Side-chain swaps in an antibody Fv designed against a Mesorhizobium DUF982 protein

The site on this target, a DUF982 domain-containing protein from Mesorhizobium, posed a problem of mixed chemistry. On a largely helical surface, a cluster of arginines lay alongside acidic residues and nonpolar patches, so a binder had to cover hydrophobic groups without leaving buried charges unpaired.

Target sequence: MNDKIFPRPVHLKFAPERVRVVRSAWEGLECLGDWPFGHGRRYRAALRSCRDALDGWAPPAKAMRAMIDAAREAHILQ

Starting Fv: VH: QITLKESGPTLVKPTQTLTLTCTVSGFSGEIGKVHWIRQPPGKALEWLGVILWIVPPNYNAAFMSRLTITKDNSKNQVVLTMNNMDPVDTATYYCARLRVYTLIFAYWGQGTLVTVSS VL: DIQMTQSPSSLSASVGDRVTITCKASQDIDEFLAWYQQKPGKAPKLLIYDATTRATGVPDRFSGSGYGTDFTFTISSLQPEDIATYFCQQSVDLSYTFGQGTKLEIK

Predicted structure:
Amino acid sequence: MNDKIFPRPVHLKFAPERVRVVRSAWEGLECLGDWPFGHGRRYRAALRSCRDALDGWAPPAKAMRAMIDAAREAHILQ
Amino acid sequence: QITLKESGPTLVKPTQTLTLTCTVSGFSGEIGKVHWIRQPPGKALEWLGVILWIVPPNYNAAFMSRLTITKDNSKNQVVLTMNNMDPVDTATYYCARLRVYTLIFAYWGQGTLVTVSS
Amino acid sequence: DIQMTQSPSSLSASVGDRVTITCKASQDIDEFLAWYQQKPGKAPKLLIYDATTRATGVPDRFSGSGYGTDFTFTISSLQPEDIATYFCQQSVDLSYTFGQGTKLEIK
């Protein structure tokens, strides 16, 4: 399975001194695995979109946008 | 291949503190994403908590007042500490890890039975 | 917390039979449901994730279906090595709630 690179990185601030940069669908899944926030609607969409991108069923840009939406839902988008 | 193994005492007296260690093998990099799950005899599995890579540990609210999960990257170990043990805490304790693609528990230790009795 | 209720609690069937186990969630969990097999004295083994997708190396006789709150796990042709307890698990909320399990025995 080949990783799928985002058109641009997504910057997440998990805590005051804990910033994570997500550059790909695989990194998105790794980040969602560490997700200490609620698994709401945007989290679920991000999980699906990252897996769809990895499987070649959707463009990486869709997964990037889904990660941005999940980060916004969790109030960690930088 | 990632493997996990629980170790620690098998008998603990009521009110004592339980300390269990999960040793992670077949993994390179910083340890994180290790969950603790227990199973009382004949009962359902109960999720206890997780130590994460970036943020503080997350605990099941029912246990958080007496539960601490820590890690030692130099030893590839994750440590569960549970205070004030009671006979109802008798269970098999597992450490487990999510598989990245599925985000479901695909890696489990063999489990260790901890009995809490006088 | 999201409660998971399994039915039946125990089941006895013959080799070759079709076996069906159900799991009901107290809230909508979309497809985020896993099925596990646990043999006595062993750790759980993941069989199905996302309600319908078999984990790597899991035989075709194991299948799952459902979406939302009602889920079904099926063994199409029971084999002797399938003696185990089977349980579901939701991964939607942070408590990772598990079903109470279904003990499967061979007649």

All structures and binding outcomes described here came from computation, and none was measured. Binder residues carry the prefix H: (heavy chain) or L: (light chain), and target residues have no prefix. Numbering runs sequentially along each chain and follows no antibody scheme. Each candidate was made from, and compared with, the best design up to that point, termed the parent sequence.

Candidate 1. The model suggested that L:V92F, in CDR-L3, left affinity for the target higher than before. Valine had rested against Arg44 and hydrogen-bonded through its backbone to His39. Phenylalanine kept the Arg44 contact, and its broad ring may have covered the arginine more effectively. The gain came even though this structure lacked the His39 bond, the salt bridge from H:Lys33 to Asp34 and the packing of L:Asp30 against Arg44. The swap was carried forward.

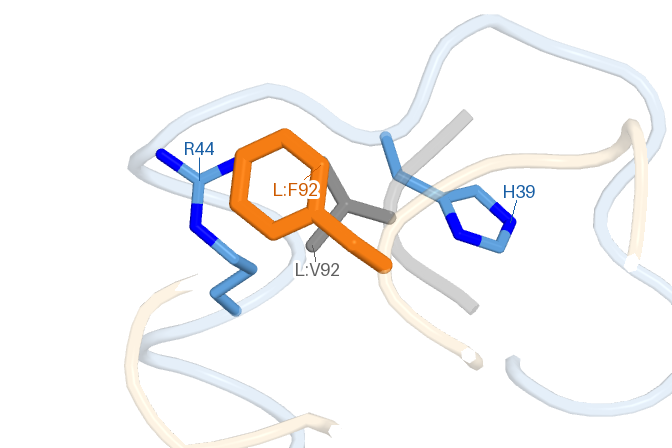
The L:V92F swap, with the old side chain in gray, the new one in orange and target residues His39 and Arg44 in blue. Here and below, any dashes link polar atoms that lie close in one sampled model; the text follows the consensus of the predictions, so the two can differ.

Candidate 2. As a variant of the parent sequence, H:V55W (CDR-H2) with H:L103Y (CDR-H3) was predicted to be a weaker binder. Tryptophan retained valine's contacts with Phe14 and Pro36, reached Phe37 and hydrogen-bonded to the Asp34 backbone. Tyrosine kept leucine's contacts with Leu32, Gly33 and Leu47 and bonded to the backbone of Leu29 and Gly33. These added contacts did not explain the loss, which could not be assigned to either swap. Neither was kept.

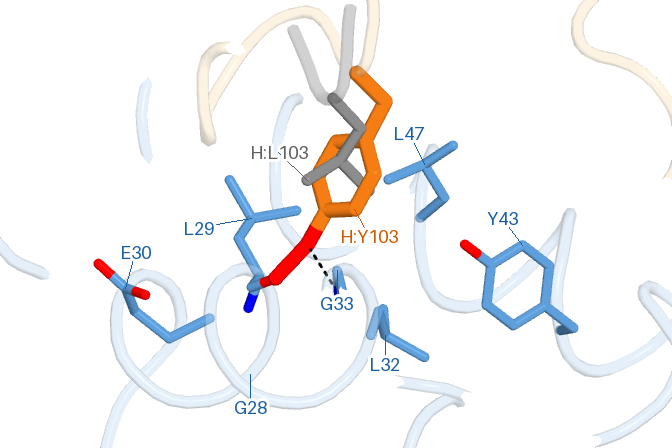
The H:L103Y swap among target residues including Leu29, Leu32, Gly33 and Leu47.

Candidate 3. For L:D30E (CDR-L1) with L:D50G (CDR-L2), the prediction was that binding improved. Glutamate preserved aspartate's salt bridges to Arg44 and Arg48 and, being a methylene longer, also lay against Arg44. Glycine gave up the salt bridge from L:Asp50 to Arg51 and made no lasting contact. This comparison alone could not separate their effects, and both swaps entered the parent sequence.

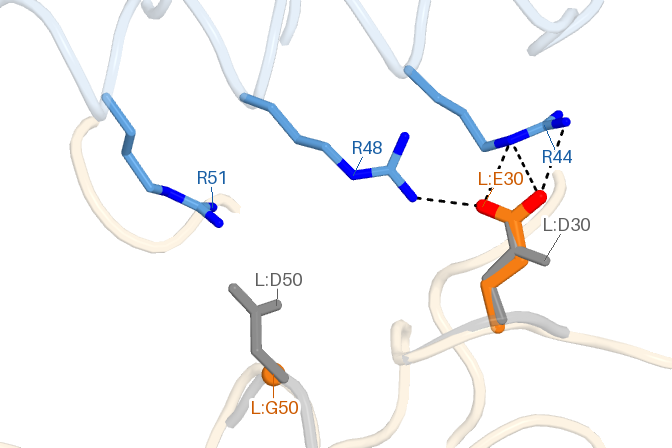
The L:D30E and L:D50G swaps with target residues Arg44, Arg48 and Arg51.

Candidate 4. With H:Y101Q in CDR-H3, the target was predicted to be held far more weakly. Tyrosine had fitted against Met1, Arg51, Leu54 and Asp55, with a hydrogen bond to Asp55 and a backbone bond to Arg51. Glutamine touched only Met1 and Trp26. A flexible amide apparently could not replace a ring that offered both a broad surface and a polar tip. Tyrosine was retained.

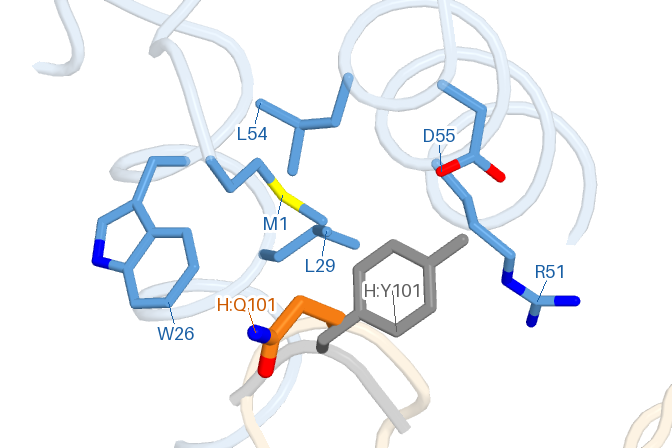
The H:Y101Q swap with target residues Met1, Trp26, Arg51, Leu54 and Asp55.

Candidate 5. The computed effect of H:K33Q, in CDR-H1, was strongly unfavorable. Lysine had sat near the like charge of Arg20, but it also bonded to the Glu30 backbone and leaned on Asp34. Glutamine bonded to the Gly33 backbone instead. Its neighbors gained contacts at Gly33 and Asp34, while H:Leu52 lost Asp34, H:Ile54 lost Phe14 and H:Val100 lost Trp26. This rearrangement may have outweighed any relief of charge repulsion, and the swap was dropped.

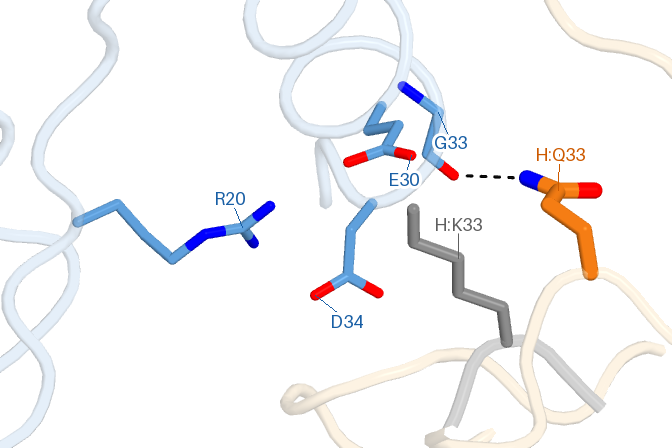
The H:K33Q swap with target residues Arg20, Glu30, Gly33 and Asp34.

Candidate 6. L:F32E, in CDR-L1, was expected to weaken binding greatly. Phenylalanine had lain against Arg44 and Arg48, whereas glutamate formed a salt bridge with Arg51. In addition, H:Tyr101 lost its packing with Met1 and Asp55, and H:Leu103 lost Leu32. Even among arginines, a new ion pair seemed a poor exchange for aromatic packing. The parent sequence was unchanged.

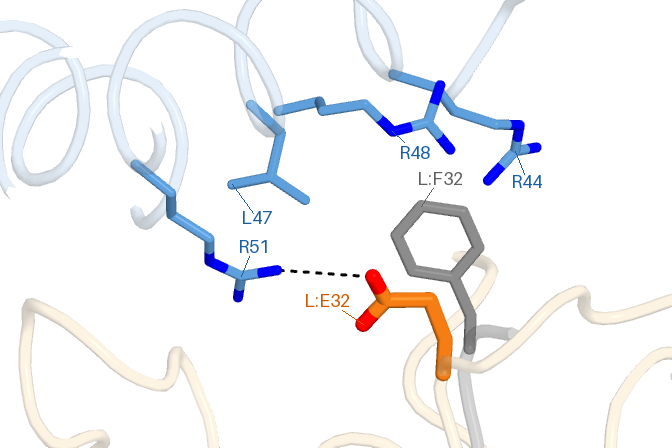
The L:F32E swap with target residues Arg44, Leu47, Arg48 and Arg51.

Candidate 7. The model suggested that H:L103V left affinity lower than before. Leucine had spanned the helical patch formed by Leu32, Gly33 and Leu47, while the shorter valine reached only Leu47. H:Leu98 picked up Gly33, but H:Ile54 lost its backbone bond to Arg18. A poorer fit to the nonpolar patch was a plausible cause, and leucine stayed.

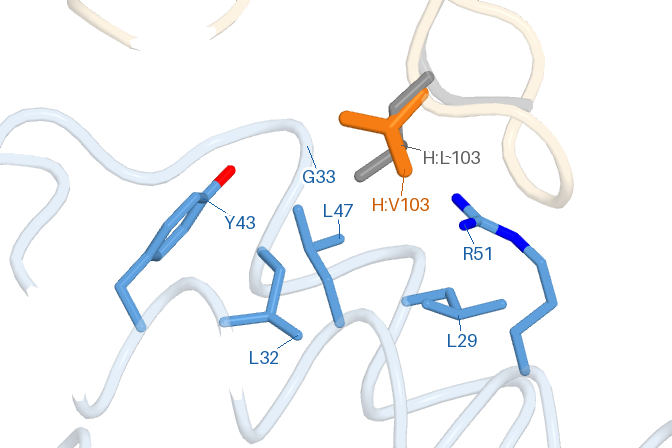
The H:L103V swap with target residues Leu29, Leu32, Gly33 and Leu47.

Candidate 8. The variant combining H:Y101R and H:L103T was modelled as a much weaker binder. Arginine paired with Asp55 and still touched Leu54, but it lacked tyrosine's contacts with Met1 and Arg51. Threonine kept Gly33 and Leu47 but lost Leu32. Both swaps reduced CDR-H3 packing, so either could have contributed, and neither was carried forward.

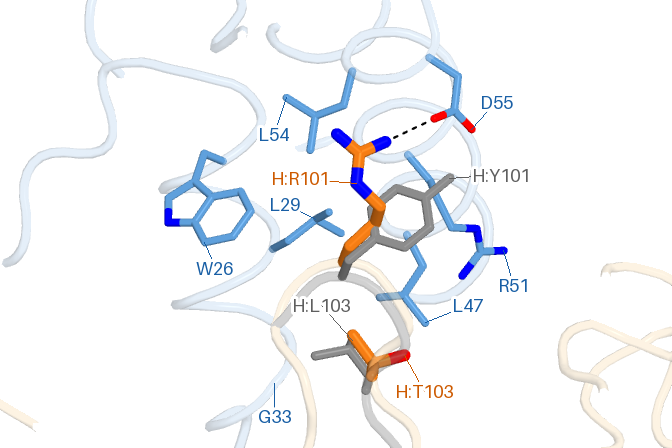
The H:Y101R and H:L103T swaps with target residues Gly33, Leu47, Arg51, Leu54 and Asp55.

Candidate 9. For L:E30D, the prediction was that binding deteriorated. Aspartate still formed salt bridges with Arg44 and Arg48, but it no longer rested against Arg44. This reversal isolated one swap from candidate 3 and suggested that glutamate's extra length mattered even at equal charge. It left the contribution of L:D50G unresolved. Glutamate was retained.

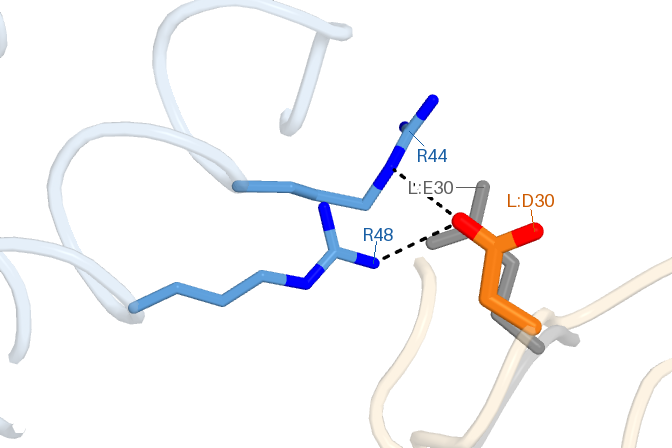
The L:E30D swap with target residues Arg44 and Arg48.

Candidate 10. With H:T102I (CDR-H3) and L:L94I (CDR-L3) in place, the target was predicted to be held much less tightly. H:Thr102 had made a backbone hydrogen bond to Arg51, which isoleucine only grazed. L:Leu94 had sat against His39, while its replacement merely brushed Trp35, Pro36, Phe37 and His39. The contacts of H:Val100 and H:Tyr101 also shifted, away from Trp26, Glu30 and Leu54. The swaps were not examined separately, and both were discarded.

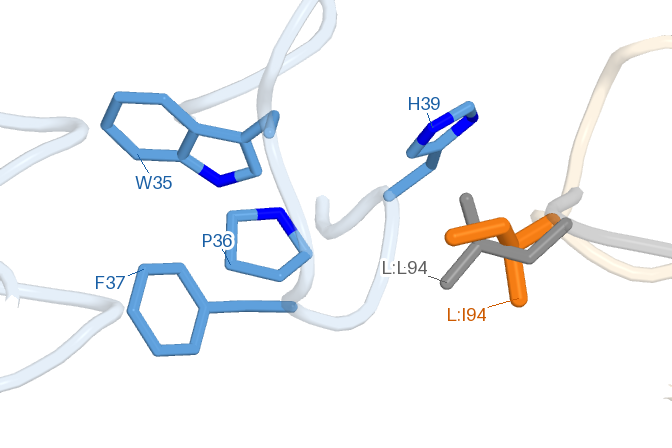
The L:L94I swap with target residues Trp35, Pro36, Phe37 and His39.

Candidate 11. The computed effect of H:I54D (CDR-H2) with L:F32Q (CDR-L1) was strongly unfavorable. In the parent sequence, H:Ile54 contacted Phe14 and Arg18 on the target's strands, and L:Phe32 covered Arg44 and Arg48. The variant could not be placed reliably on the target, so its contacts were unknown. Loss of hydrophobic surface at either position was a possible cause. Neither swap was kept.

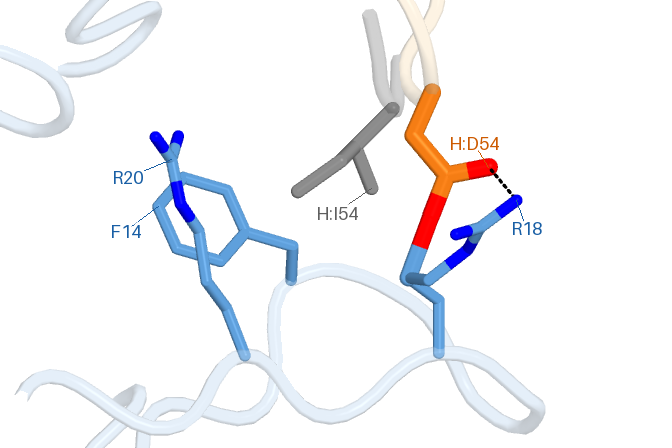
The H:I54D swap with target residues Phe14, Arg18 and Arg20.

Candidate 12. L:E31T, in CDR-L1, was expected to weaken binding greatly. Glutamate had formed a salt bridge with Arg48, which the short, neutral threonine could not reproduce. No dependable binding arrangement emerged, so the importance of that ion pair could only be inferred. The parent sequence stood.

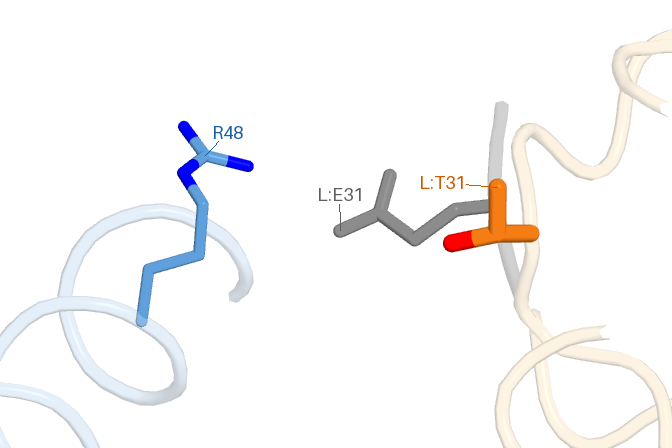
The L:E31T swap with target residue Arg48.

Candidate 13. The model suggested that H:K33G left affinity about where it was. Glycine removed both lysine's side-chain contacts and its proximity to Arg20, and it bonded to Asp34 through its backbone. H:Glu30 gained a salt bridge to Arg18, while H:Trp53 and H:Ile54 lost backbone bonds. These changes may have cancelled out. Loss of positive charge alone was therefore unlikely to explain the glutamine result in candidate 5. The parent sequence kept lysine.

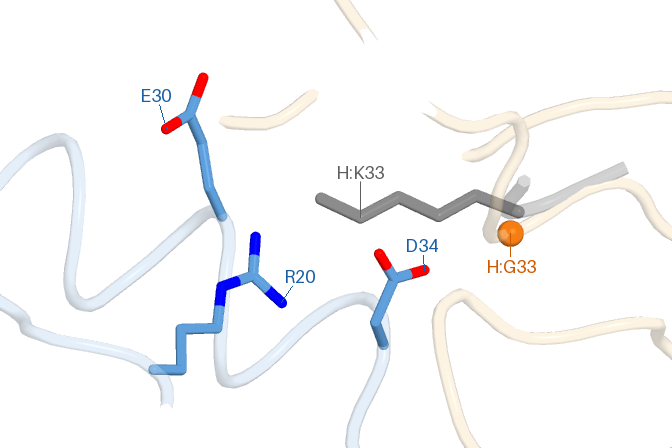
The H:K33G swap with target residues Arg20, Glu30 and Asp34.

Candidate 14. As a variant of the parent sequence, L:E31Q was predicted to be a far weaker binder. Glutamine nearly matched glutamate in size and shape but lacked the charge for a salt bridge with Arg48. Its bound geometry was too uncertain for contacts to be assigned. Taken with the threonine result, this pointed to a need for negative charge at the position, and glutamate stayed.

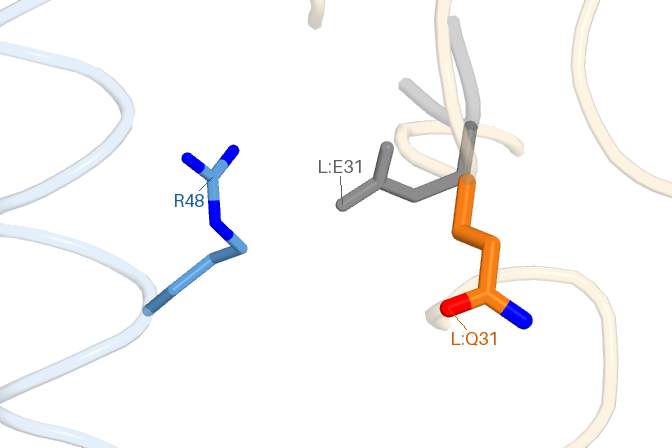
The L:E31Q swap with target residue Arg48.

Candidate 15. For L:F92L, the prediction was that binding held roughly steady. Leucine lay against Arg44 and made a backbone bond to His39, as phenylalanine also did in this comparison, while some heavy-chain contacts shifted around Phe14, Arg18 and Pro36. The earlier advantage over valine thus seemed to reflect nonpolar reach more than aromaticity. Phenylalanine remained in the parent sequence.

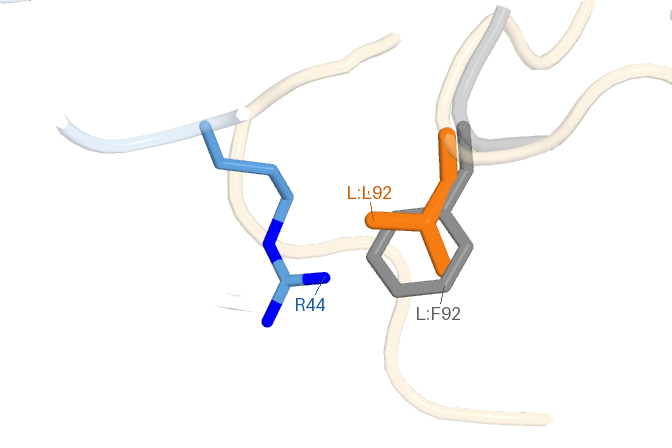
The L:F92L swap with target residue Arg44.

Candidate 16. With H:L103I, the target was predicted to be held more weakly. Isoleucine touched Leu32, Gly33 and Leu47 just as leucine had, so the local contacts did not explain the result. Elsewhere, Arg18 gained a salt bridge with H:Glu30 and lost its bond to the H:Ile54 backbone. Branching next to the backbone, shared with valine and threonine, may have suited this position poorly. The swap was dropped.

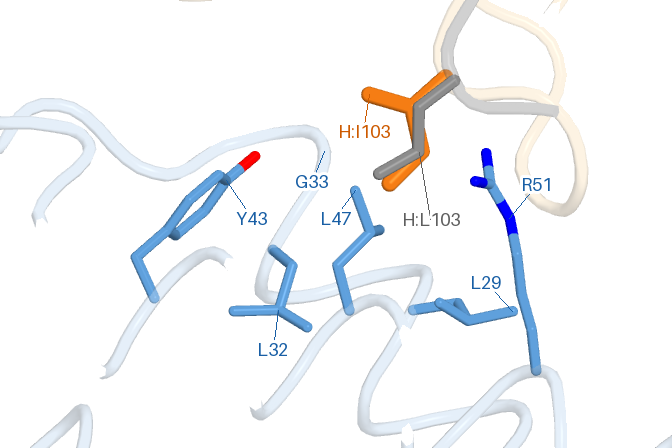
The H:L103I swap with target residues Leu29, Leu32, Gly33 and Leu47.

Candidate 17. The computed effect of L:F92W with L:D93G, both in CDR-L3, was strongly unfavorable. Tryptophan preserved the contacts with His39 and Arg44, and glycine made a backbone bond to His39, which aspartate had scarcely reached. However, L:Glu30 lost its packing with Arg44, H:Leu103 lost Leu32 and H:Trp53 lost its bond to Asp34, although H:His35 gained one. A bulkier ring or a looser loop could have shifted the interface, but the two were not distinguished. Neither swap was kept.

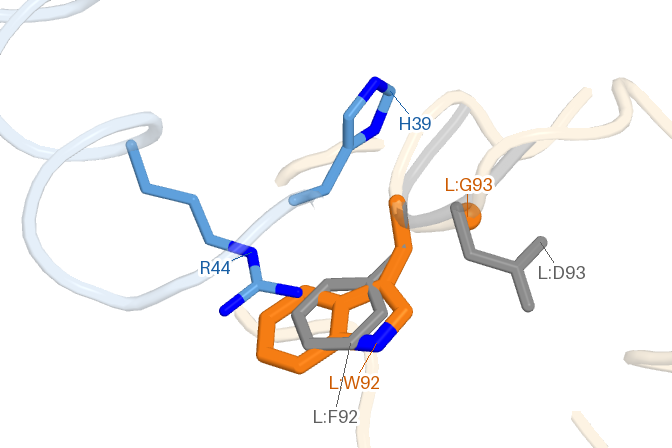
The L:F92W and L:D93G swaps with target residues His39 and Arg44.

Candidate 18. H:G32S, in CDR-H1, was expected to improve binding. Glycine had made no persistent contact with the target, whereas serine hydrogen-bonded to Asp34. Its small hydroxyl side chain probably gave that acidic residue a partner without crowding its neighbors. The swap was carried forward.

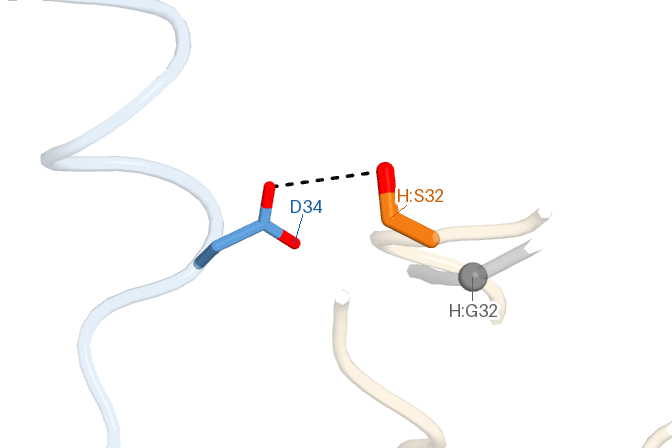
The H:G32S swap with target residue Asp34.

The best design overall was candidate 18, which combined H:G32S, L:D30E, L:D50G and L:V92F. It was predicted to bind far better than the starting Fv, and its interface was modelled with confidence.

Final Fv: VH: QITLKESGPTLVKPTQTLTLTCTVSGFSGEISKVHWIRQPPGKALEWLGVILWIVPPNYNAAFMSRLTITKDNSKNQVVLTMNNMDPVDTATYYCARLRVYTLIFAYWGQGTLVTVSS VL: DIQMTQSPSSLSASVGDRVTITCKASQDIEEFLAWYQQKPGKAPKLLIYGATTRATGVPDRFSGSGYGTDFTFTISSLQPEDIATYFCQQSFDLSYTFGQGTKLEIK

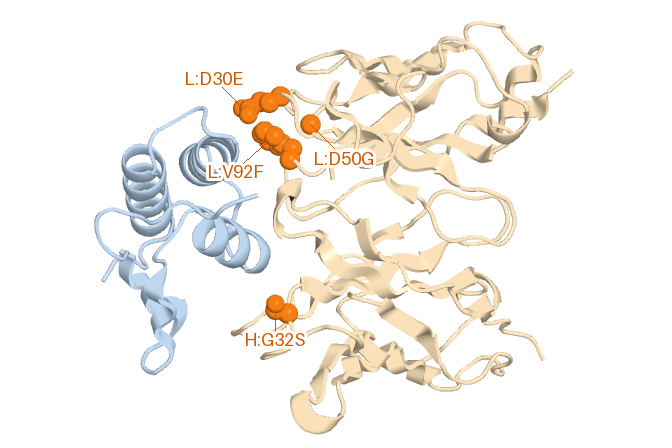
The whole final complex, with the target in pale blue, the binder in pale orange and the side chains that differ from the start as orange spheres.

Taken together, the predictions favored a CDR-H3 that packed closely against the target's helices. H:Tyr101 supplied an aromatic ring with a polar tip near Arg51, Leu54 and Asp55, and H:Leu103 covered Leu32, Gly33 and Leu47, where even valine and isoleucine fared worse. Around Arg44 and Arg48, the predictions favored charge and packing together: the longer acid at L:Glu30, a negative charge at L:Glu31, a ring at L:Phe32, and phenylalanine or leucine at light-chain position 92. Beside Asp34, they favored the small hydrogen-bond donor H:Ser32, while the adjacent H:Lys33 had tolerated glycine but not glutamine before that serine was introduced.

The predictions argued against neutralizing L:Glu31, shortening L:Glu30, reshaping H:Leu103 or exchanging H:Tyr101 or L:Phe32 for flexible polar side chains. Extra hydrogen bonds or salt bridges did not by themselves improve predicted binding, particularly when they came at the cost of existing packing.